The target is a type II toxin-antitoxin system mRNA interferase toxin of the RelE/StbE family, from Bdellovibrionales; the sequence shown may be one domain of it.

Target sequence: MTQIRNTKKCKKRFKKDIERGLFSREDLIVLKLWAKEMEEFGPKYIEDSYEWRDHALERQWQGYRASCFSTSGRIIYKIIDEKTVEICEVERITPDHDYKK

Starting antibody, heavy chain (H:) and light chain (L:), each numbered sequentially as shown: VH: DVQLQESGPSLVKPSQTLSLTCSVTGDPVLAPHLSWIRKFPGNRLEYMGYVTYDGRTYYNPSLKSRISITRDTSKNQYYLDLNSVTTEDTATYYCANHKLEYWGQGTLVTVSA VL: DIVLTQSPATLSVTPGNSVSLSCRASQSVSSFLHWYQQKSHESPRLLIKAASRRDSGIPSRFSGSGSGTDFTLSINSVETEDFGMYFCQQFKSSIHTFGGGTKLEIK

Modelled complex:
Amino acid sequence: MTQIRNTKKCKKRFKKDIERGLFSREDLIVLKLWAKEMEEFGPKYIEDSYEWRDHALERQWQGYRASCFSTSGRIIYKIIDEKTVEICEVERITPDHDYKK
Amino acid sequence: DVQLQESGPSLVKPSQTLSLTCSVTGDPVLAPHLSWIRKFPGNRLEYMGYVTYDGRTYYNPSLKSRISITRDTSKNQYYLDLNSVTTEDTATYYCANHKLEYWGQGTLVTVSA
Amino acid sequence: DIVLTQSPATLSVTPGNSVSLSCRASQSVSSFLHWYQQKSHESPRLLIKAASRRDSGIPSRFSGSGSGTDFTLSINSVETEDFGMYFCQQFKSSIHTFGGGTKLEIK
């Protein structure tokens, strides 16, 4: 069982990006699907799913992973074990492939 | 909840293209990626491939030269084209979400001269 | 391709008795395996998700177990409506595969 948790920074930035119209309606639908699959099947399933193109990040993002919800859109997250619960902590949801900022 | 419904001709001649439509209604979160599956006489199931919400396709290698799966987001419809059919393509064709949790009722397509 | 081998091909059972159906994968699929029931003239019905989780509305007499390569569907106290075909399906790879099926029939 995996719980999804968004960081404060992620929530704030995501809300701002939505208000600026940077996500299509389809992007938001696919993000909801990603969340449903992560909660239901866990991070190993997401890692193995070709449609997510999930991959480990390097350098300054060491320990994080990215899933693709569109051609350019990325979900950046890490997995944290808290006793009996696996936590997927979402650090960033970016509509463009520019997570170096 | 999501509902899926296959439609198209029930009879196709050899060498022609088999073309089917899947219409999707209900909660779009449940089926943004759409799969086609077929069941042959004798109860063998074959996963044919899928299309993602953004148009990427992944096909069973056994069909890769003959299959095309496309979508029309404005109609919530998905399409299967299978080229150059033979009698061996006679099957019941299903659409389903990519993880195969929600299935249409299926449509029998017979390939016969 | 990940090959799924189901056994037995046919299973004859008297209603009220319990049965187990086997599905073996040619390589590990972790827990990413579904079980389906298909009766004549119907679409497949999802029974068990991810090896062990009953889908909504599935009777508690159905249960699934296993991980990796060896999976079991158990039916406790088989009822007459349970007769039909049962398929396993892996969803670890994007190109899913199905087992050949087990026919559950009245003894």
């Amino acid at each position: 069982m995996t719980q999804i948790r968004n960081t404060k920074k992620c929530k704030k930035r995501f809300k701002k990006d939505i208000e600026r119209g940077l996500f299509s309606r389809e992007d938001l639908i696919v993000l909801k699907l990603w969340a449903k699959e992560m909660e239901e099947f866990g991070p190993k399933y997401i890692e193995d799913s070709y449609e997510w193109r999930d991959h480990a990040l390097e350098r300054q993002w060491q320990g994080y992973r990215a899933s693709c919800f569109s051609t350019s859109g990325r979900i950046i997250y890490k997995i944290i074990d808290e006793k009996t619960v696996e936590i997927c902590e979402v650090e960033r949801i970016t509509p463009d492939h520019d997570y170096k900022k | 909840d999501v509902q899926l419904q296959e439609s198209g001709p029930s009879l196709v001649k050899p060498s022609q293209t088999l073309s089917l439509t899947c219409s999707v209604t209900g909660d779009p979160v449940l089926a943004p990626h759409l799969s086609w599956i077929r069941k042959f006489p004798g109860n063998r199931l074959e996963y044919m491939g899928y299309v993602t919400y953004d148009g990427r396709t992944y096909y069973n290698p056994s069909l890769k030269s003959r299959i095309s799966i496309t979508r029309d987001t404005s109609k919530n419809q998905y399409y299967l084209d299978l080229n150059s059919v033979t009698t061996e393509d006679t099957a019941t064709y299903y659409c389903a979400n990519h993880k195969l949790e929600y299935w249409g009722q299926g449509t029998l397509v017979t390939v016969s001269a | 391709d990940i090959v799924l081998t189901q056994s037995p091909a046919t299973l004859s059972v008297t209603p009220g008795n319990s049965v187990s159906l086997s599905c073996r994968a040619s390589q590990s699929v972790s827990s990413f395996l579904h079980w389906y029931q298909q009766k004549s003239h119907e679409s497949p019905r999802l029974l068990i998700k991810a090896a062990s989780r009953r889908d909504s509305g599935i009777p508690s007499r159905f249960s699934g177990s296993g991980s990796g390569t060896d999976f079991t569907l158990s039916i406790n106290s088989v009822e007459t409506e349970d007769f039909g075909m049962y398929f396993c399906q892996q969803f670890k790879s994007s190109i899913h595969t199905f087992g050949g099926g087990t026919k559950l029939e009245i003894k």

Nobody has made or tested any of these binders: the structures and the effects on binding described here are all computed.

The first design makes one edit in CDR-H1, H:proline 32 to leucine. Binding to the target under this edit is predicted to be improved, so it becomes the incumbent. H:Pro32 touches only Leu33 of the target, whereas H:Leu32 reaches Ile29, Val30 and Leu33. The likely reason is that a larger, flexible hydrophobic side chain suits this greasy patch of a target helix better.

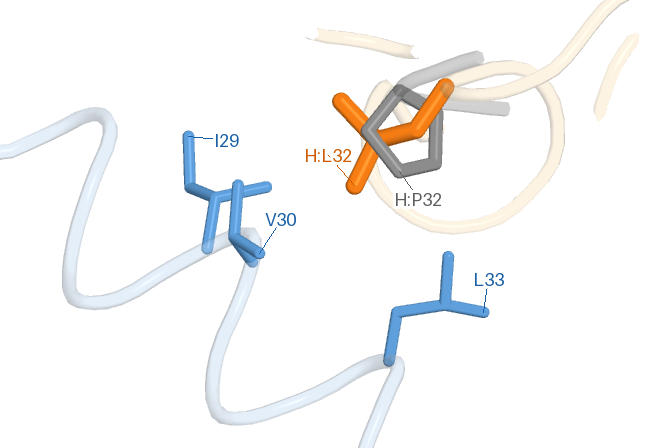
Close-up of H:proline 32 to leucine, with the old side chain in gray, the new one in orange and target residues Ile29, Val30 and Leu33 in blue. These views use one predicted model apiece and draw its polar contacts as dashes; the discussion ignores those that don't recur across predictions.

The next design edits CDR-H2, H:arginine 56 to lysine. Predicted binding with this edit worsens, and the incumbent stays. H:Arg56 hydrogen-bonds to the backbone of target Tyr50 and Glu51 and lies against target Arg53, despite the like charge there. H:Lys56 keeps the positive charge near Arg53 but loses those hydrogen bonds and that packing. It seems that charge alone cannot replace what arginine does here.

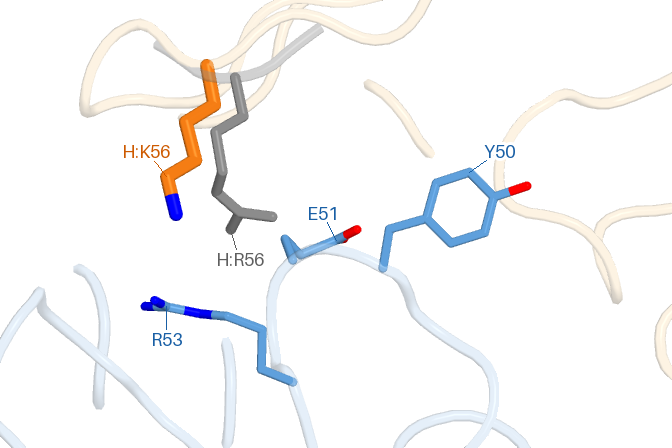
Close-up of H:arginine 56 to lysine, with target residues Tyr50, Glu51 and Arg53.

In CDR-H3, the next edit is H:glutamate 101 to leucine. Modeling suggests that, upon this edit, the binder loses affinity for the target, so the incumbent is kept. H:Glu101 sits close to target Glu40, a like charge, and in the starting model it also forms a salt bridge with target Lys36. H:Leu101 makes only slight contact with Glu40. Removing a repulsion might have been expected to help; perhaps the loss of a negative charge near Lys36 matters more.

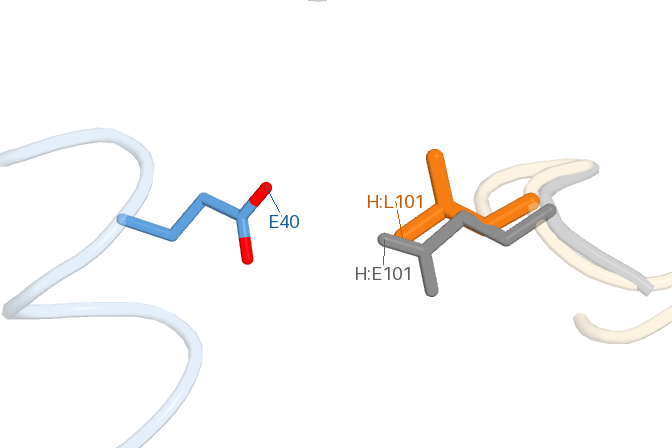
Close-up of H:glutamate 101 to leucine, with target residue Glu40.

The same position is tried again with H:glutamate 101 to valine. This variant is set against the incumbent, and its predicted binding to the target is found to be inferior; it is not carried forward. H:Val101 has no steady contact with the target. H:Val29 newly touches Lys36 and H:His33 newly touches Leu33, but these gains do not rescue the design. As with leucine, an uncharged side chain cannot pair with Lys36, which may be the cost.

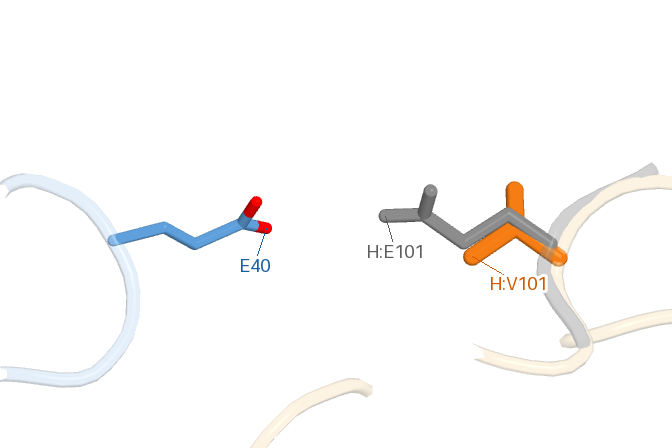
Close-up of H:glutamate 101 to valine, with target residue Glu40.

Now the light chain: L:phenylalanine 32 to leucine, in CDR-L1. Binding to the target under this edit is predicted to be impaired, and the incumbent stands. L:Phe32 rests against target Lys44 and Tyr45, while L:Leu32 keeps only Tyr45. Across the interface, H:Arg56 also loses its packing against target Arg53. A plausible reading is that leucine, smaller and not aromatic, covers less of this surface.

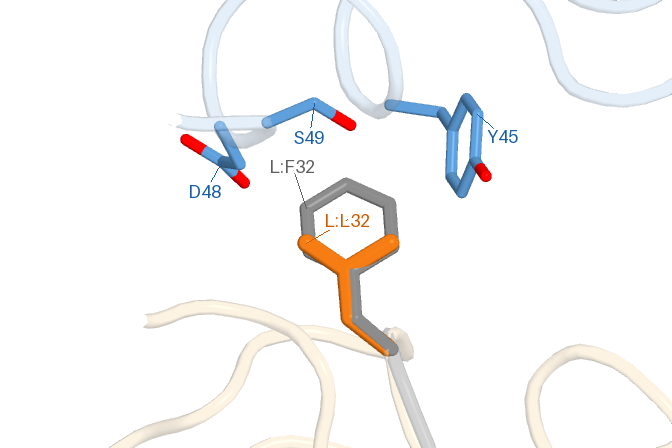
Close-up of L:phenylalanine 32 to leucine, the old binder laid onto the new pose, with target residues Tyr45, Asp48 and Ser49.

Back in CDR-H3, the edit is H:lysine 99 to glutamine. Predicted binding with this edit improves, and the design becomes the new incumbent. H:Lys99 lies along target Glu37 and Phe41. H:Gln99 gives up Glu37, keeps Phe41 and gains a hydrogen bond to target Tyr45. That bond, made by a neutral polar side chain that still covers Phe41, is the likeliest source of the gain, although H:Tyr53 also shifts, adding contact with target Trp52.

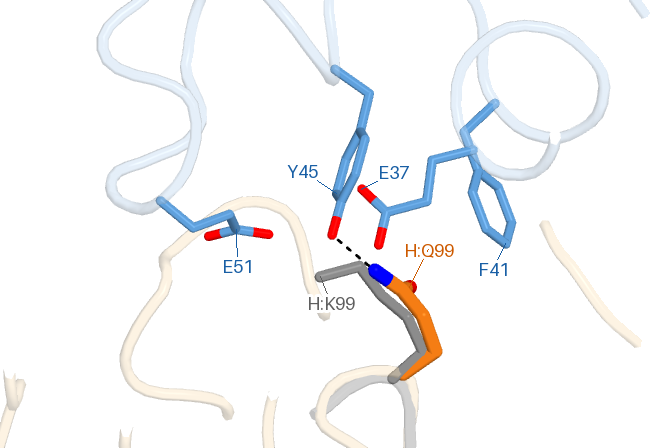
Close-up of H:lysine 99 to glutamine, with target residues Glu37, Phe41, Tyr45 and Glu51.

The next design carries two edits, H:tyrosine 53 to serine in CDR-H2 and L:serine 94 to arginine in CDR-L3. Modeling suggests that, upon this pair, the binder loses a large part of its affinity for the target, so the incumbent remains. H:Tyr53 covers target Val30, Trp52 and Phe69 and hydrogen-bonds to the backbone of Cys68; H:Ser53 is left grazing Glu26. L:Arg94 does settle against target Tyr50, which L:Ser94 only brushes. Serine is too small to fill tyrosine's place, but with two edits together the loss cannot be assigned to either.

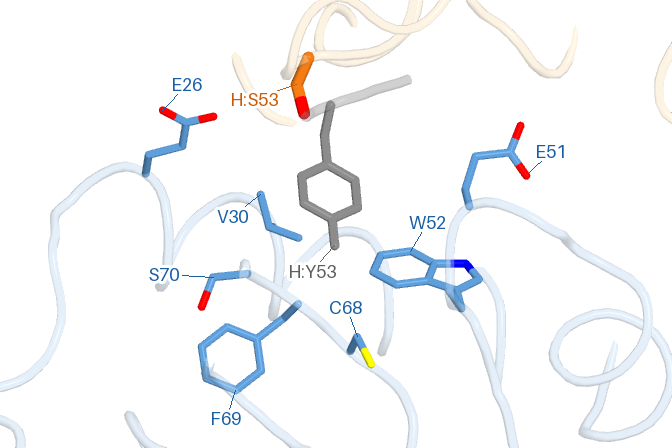
Close-up of H:tyrosine 53 to serine, with target residues Glu26, Val30, Glu51, Trp52, Cys68, Phe69 and Ser70.

A gentler edit follows in CDR-H1, H:leucine 30 to isoleucine. This variant is set against the incumbent, and its predicted binding to the target is found to be indistinguishable; the incumbent is retained. Both side chains rest against target Lys36. They are hydrophobic and of the same size, which probably explains why the exchange makes so little difference.

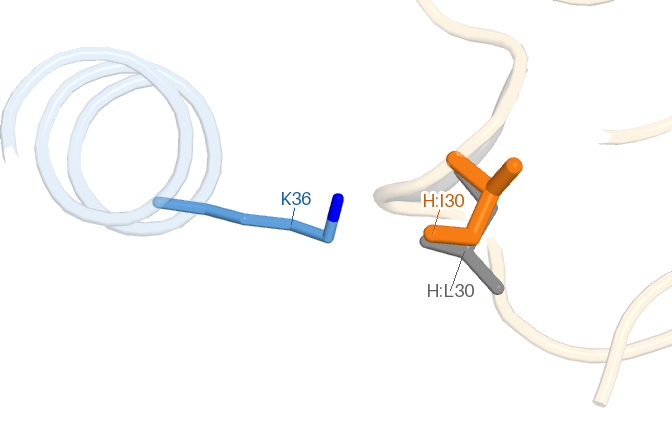
Close-up of H:leucine 30 to isoleucine, with target residue Lys36.

Another pair comes next, H:tyrosine 53 to arginine and L:arginine 53 to asparagine, the latter in CDR-L2. Binding to the target under these edits is predicted to be severely impaired, and the incumbent stays. H:Arg53 still touches Val30 and hydrogen-bonds to the backbone of Phe69, but loses the packing on Trp52 and Phe69. L:Arg53 lies on target Met1 and forms a salt bridge with Glu40; L:Asn53 has no steady contact. Lost aromatic cover and lost charge pairing could both contribute, and this design cannot separate them.

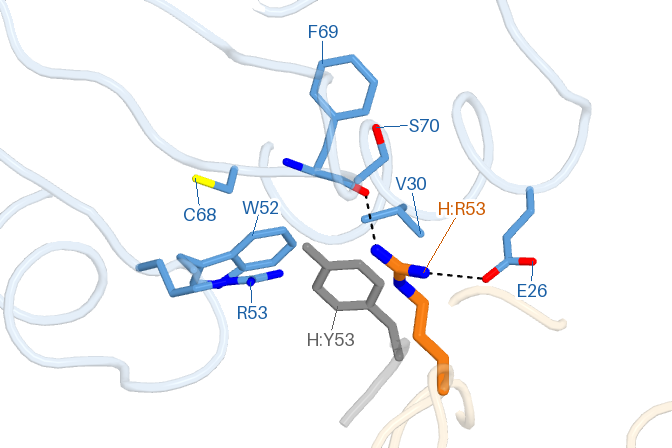
Close-up of H:tyrosine 53 to arginine, with target residues Glu26, Val30, Trp52, Arg53, Cys68, Phe69 and Ser70.

In CDR-H3, the edit is H:histidine 98 to tyrosine. Predicted binding with this edit worsens, and it is set aside. H:His98 has only light contact with target Tyr45 and Glu51, whereas H:Tyr98 lies firmly against Glu51. Meanwhile H:Tyr50 loses its hydrogen bond to that same Glu51, and H:Tyr53 loses Trp52. The bulkier side chain may gain its contact at its neighbors' expense.

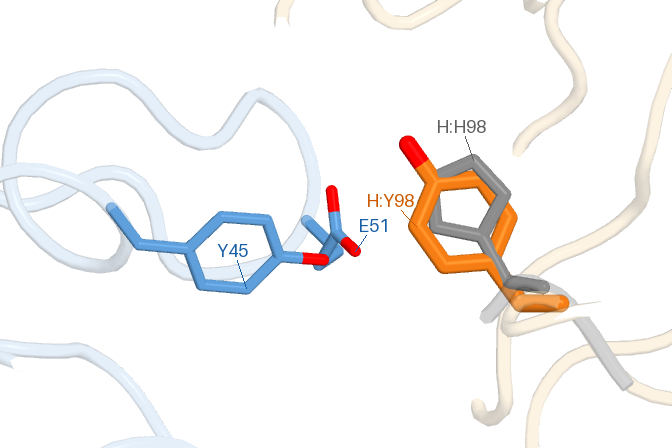
Close-up of H:histidine 98 to tyrosine, with target residues Tyr45 and Glu51.

The next design combines H:aspartate 54 to serine, in CDR-H2, with L:phenylalanine 91 to tyrosine, in CDR-L3. Modeling suggests that, upon these edits, the binder loses much of its affinity for the target; the incumbent is unchanged. H:Asp54 just reaches target Arg53, and L:Phe91 lies against Phe41 and Tyr45. Neither new side chain can be placed reliably in the model, so the contacts do not explain the drop or say which edit causes it.

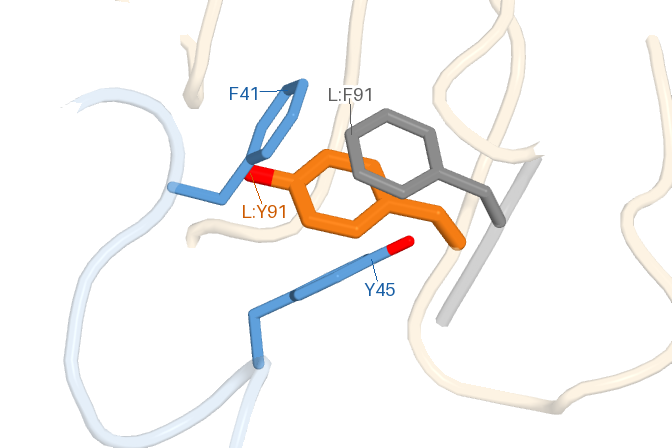
Close-up of L:phenylalanine 91 to tyrosine, with target residues Phe41 and Tyr45.

CDR-L3 is edited again, with L:serine 94 to proline. This variant is set against the incumbent, and its predicted binding is found to be indistinguishable, so nothing is carried forward. L:Ser94 only grazes target Tyr50; L:Pro94 sits against Ser49 and Tyr50. On the heavy chain, however, H:Thr52 loses Tyr50 and H:Tyr53 loses Trp52, which may offset the new contact.

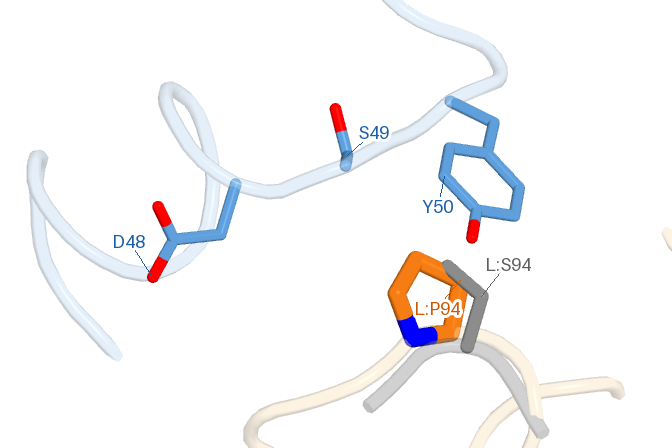
Close-up of L:serine 94 to proline, with target residues Asp48, Ser49 and Tyr50.

Two edits arrive together: H:tyrosine 58 to glutamine, in CDR-H2, and L:serine 31 to aspartate, in CDR-L1. Binding to the target under this pair is predicted to be improved, and the design becomes the incumbent. H:Gln58 rests against target Tyr50 just as H:Tyr58 does, and position L:31 has no steady target contact before or after. The contacts do not account for the gain, and neither edit can claim it.

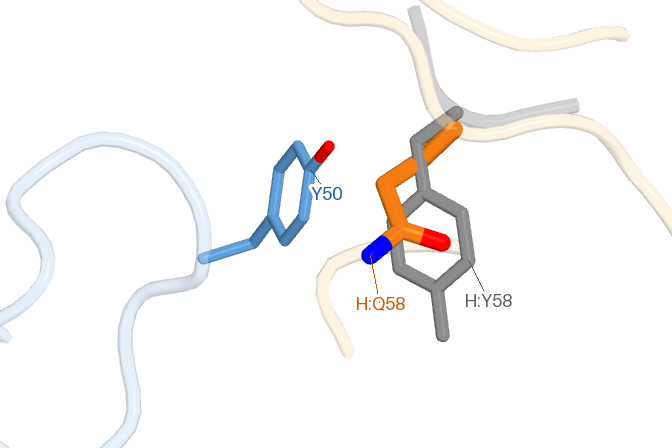
Close-up of H:tyrosine 58 to glutamine, with target residue Tyr50.

Next, CDR-H2 takes both H:tyrosine 53 to leucine and H:arginine 56 to glutamine. Predicted binding with these edits worsens greatly, and the incumbent stays. H:Leu53 keeps Val30 and touches Glu26, but loses Trp52, Phe69 and the hydrogen bonds to the backbone of Cys68 and Ser70. H:Gln56 loses the backbone hydrogen bonds to Tyr50 and Glu51 and only skims Arg53. Either loss could be costly; the pair alone does not say which dominates.

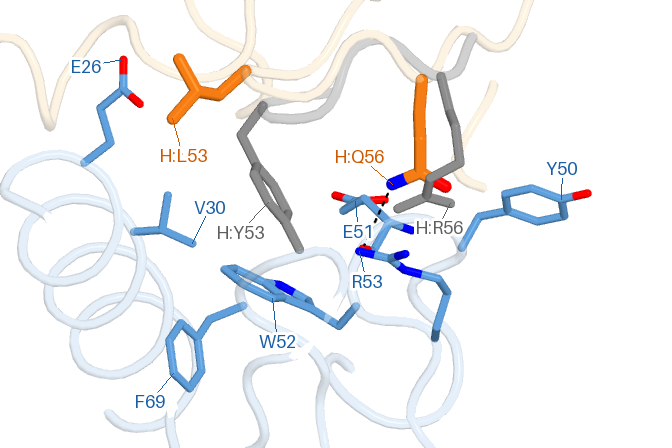
Close-up of H:tyrosine 53 to leucine and H:arginine 56 to glutamine, with target residues Glu26, Val30, Tyr50, Glu51, Trp52, Arg53 and Phe69.

One of those edits is then made alone, H:tyrosine 53 to leucine. Modeling suggests that, upon this edit, the binder again loses a great deal of affinity for the target, and the incumbent is kept. H:Leu53 touches only Glu26, with the contacts to Val30, Trp52 and Phe69 and both backbone hydrogen bonds gone. This edit is therefore enough for a large predicted loss by itself, probably because leucine has neither the aromatic ring nor the hydroxyl of tyrosine.

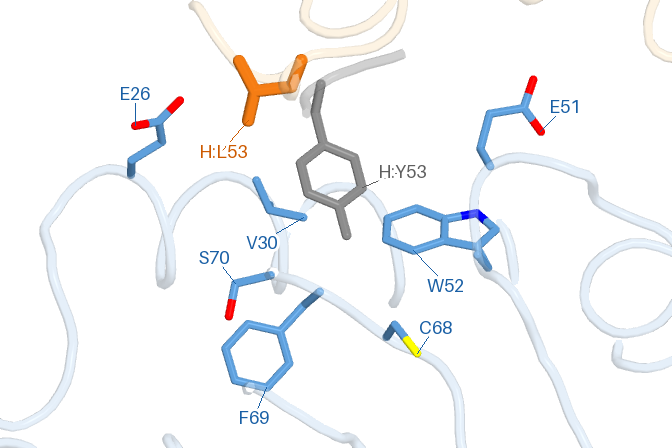
Close-up of H:tyrosine 53 to leucine alone, with target residues Glu26, Val30, Glu51, Trp52, Cys68, Phe69 and Ser70.

CDR-H2 is edited twice more in one design, H:tyrosine 50 to phenylalanine and H:threonine 57 to leucine. This variant is set against the incumbent, and its predicted binding is found to be indistinguishable; the incumbent is retained. H:Phe50, lacking a hydroxyl, loses the hydrogen bond to target Glu51 but lies against Tyr50. Residue H:57 keeps its hydrogen bond to Tyr50, as might be expected, since its backbone makes that bond.

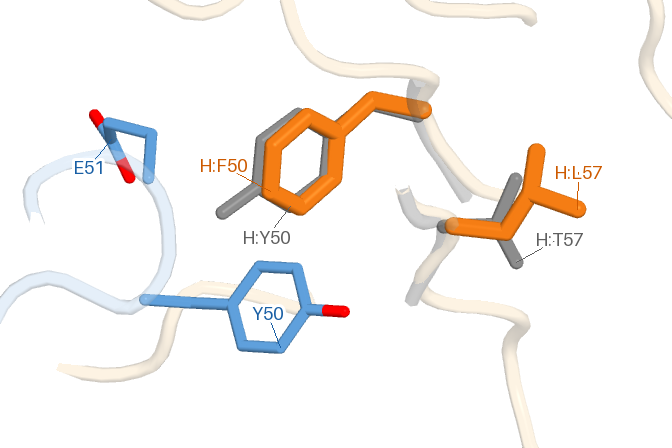
Close-up of H:tyrosine 50 to phenylalanine and H:threonine 57 to leucine, with target residues Tyr50 and Glu51.

The next edit returns to CDR-H3, H:glutamine 99 to phenylalanine. Binding to the target under this edit is predicted to be impaired, and the incumbent stands. H:Phe99 touches more of the target, meeting Glu37, Phe41 and Tyr45, but cannot make the side-chain hydrogen bond that H:Gln99 makes to Tyr45. That lost bond may outweigh the added hydrophobic contact.

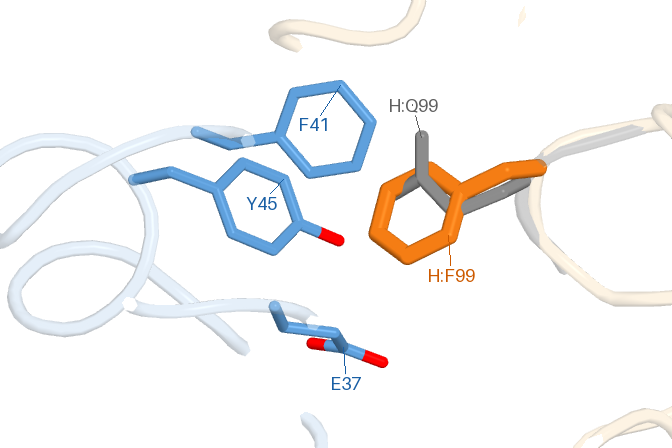
Close-up of H:glutamine 99 to phenylalanine, with target residues Glu37, Phe41 and Tyr45.

That was the last design, so the incumbent is the overall best. It carries H:Leu32, H:Gln99, H:Gln58 and L:Asp31, and its predicted binding is far better than that of the starting antibody.

Final antibody: VH: DVQLQESGPSLVKPSQTLSLTCSVTGDPVLALHLSWIRKFPGNRLEYMGYVTYDGRTQYNPSLKSRISITRDTSKNQYYLDLNSVTTEDTATYYCANHQLEYWGQGTLVTVSA VL: DIVLTQSPATLSVTPGNSVSLSCRASQSVSDFLHWYQQKSHESPRLLIKAASRRDSGIPSRFSGSGSGTDFTLSINSVETEDFGMYFCQQFKSSIHTFGGGTKLEIK

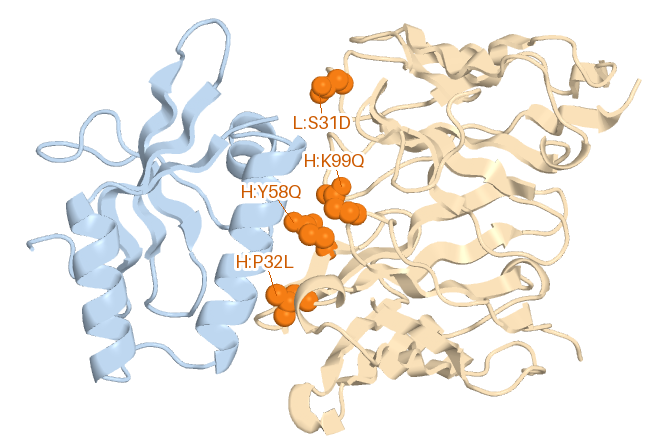
The whole final complex, with the target in pale blue, the binder in pale orange and the side chains that differ from the start as orange spheres.

What, then, do the predictions favor against this target? Most clearly, a tyrosine at H:53, covering Val30, Trp52 and Phe69 while hydrogen-bonding to the nearby backbone. Leucine alone is very costly there, and serine and arginine fare no better, though each was tried only alongside another edit. Arginine is favored at H:56 for its hydrogen bonds to the backbone of Tyr50 and Glu51; lysine falls short, and glutamine was never tested alone.

Along the helix, H:32 favors leucine over proline, against Ile29, Val30 and Leu33, while H:30 accepts leucine or isoleucine. H:99 favors a side chain that both covers Phe41 and hydrogen-bonds to Tyr45: glutamine does better than lysine or phenylalanine. H:101 should stay glutamate rather than become leucine or valine, even with Glu40 close by, and H:98 favors histidine over the bulkier tyrosine. On the light chain, L:32 favors phenylalanine over leucine, beside Lys44 and Tyr45.

Some positions remain open. Proline is tolerated at L:94, and the joint change at H:50 and H:57 is neutral. The gain from H:Gln58 with L:Asp31 is unassigned, as are the losses involving H:54 with L:91 and any share due to L:53. Overall, the predictions advise against trading a well-placed hydrogen bond or aromatic ring for mere bulk or charge, and against counting contacts as if each were worth the same.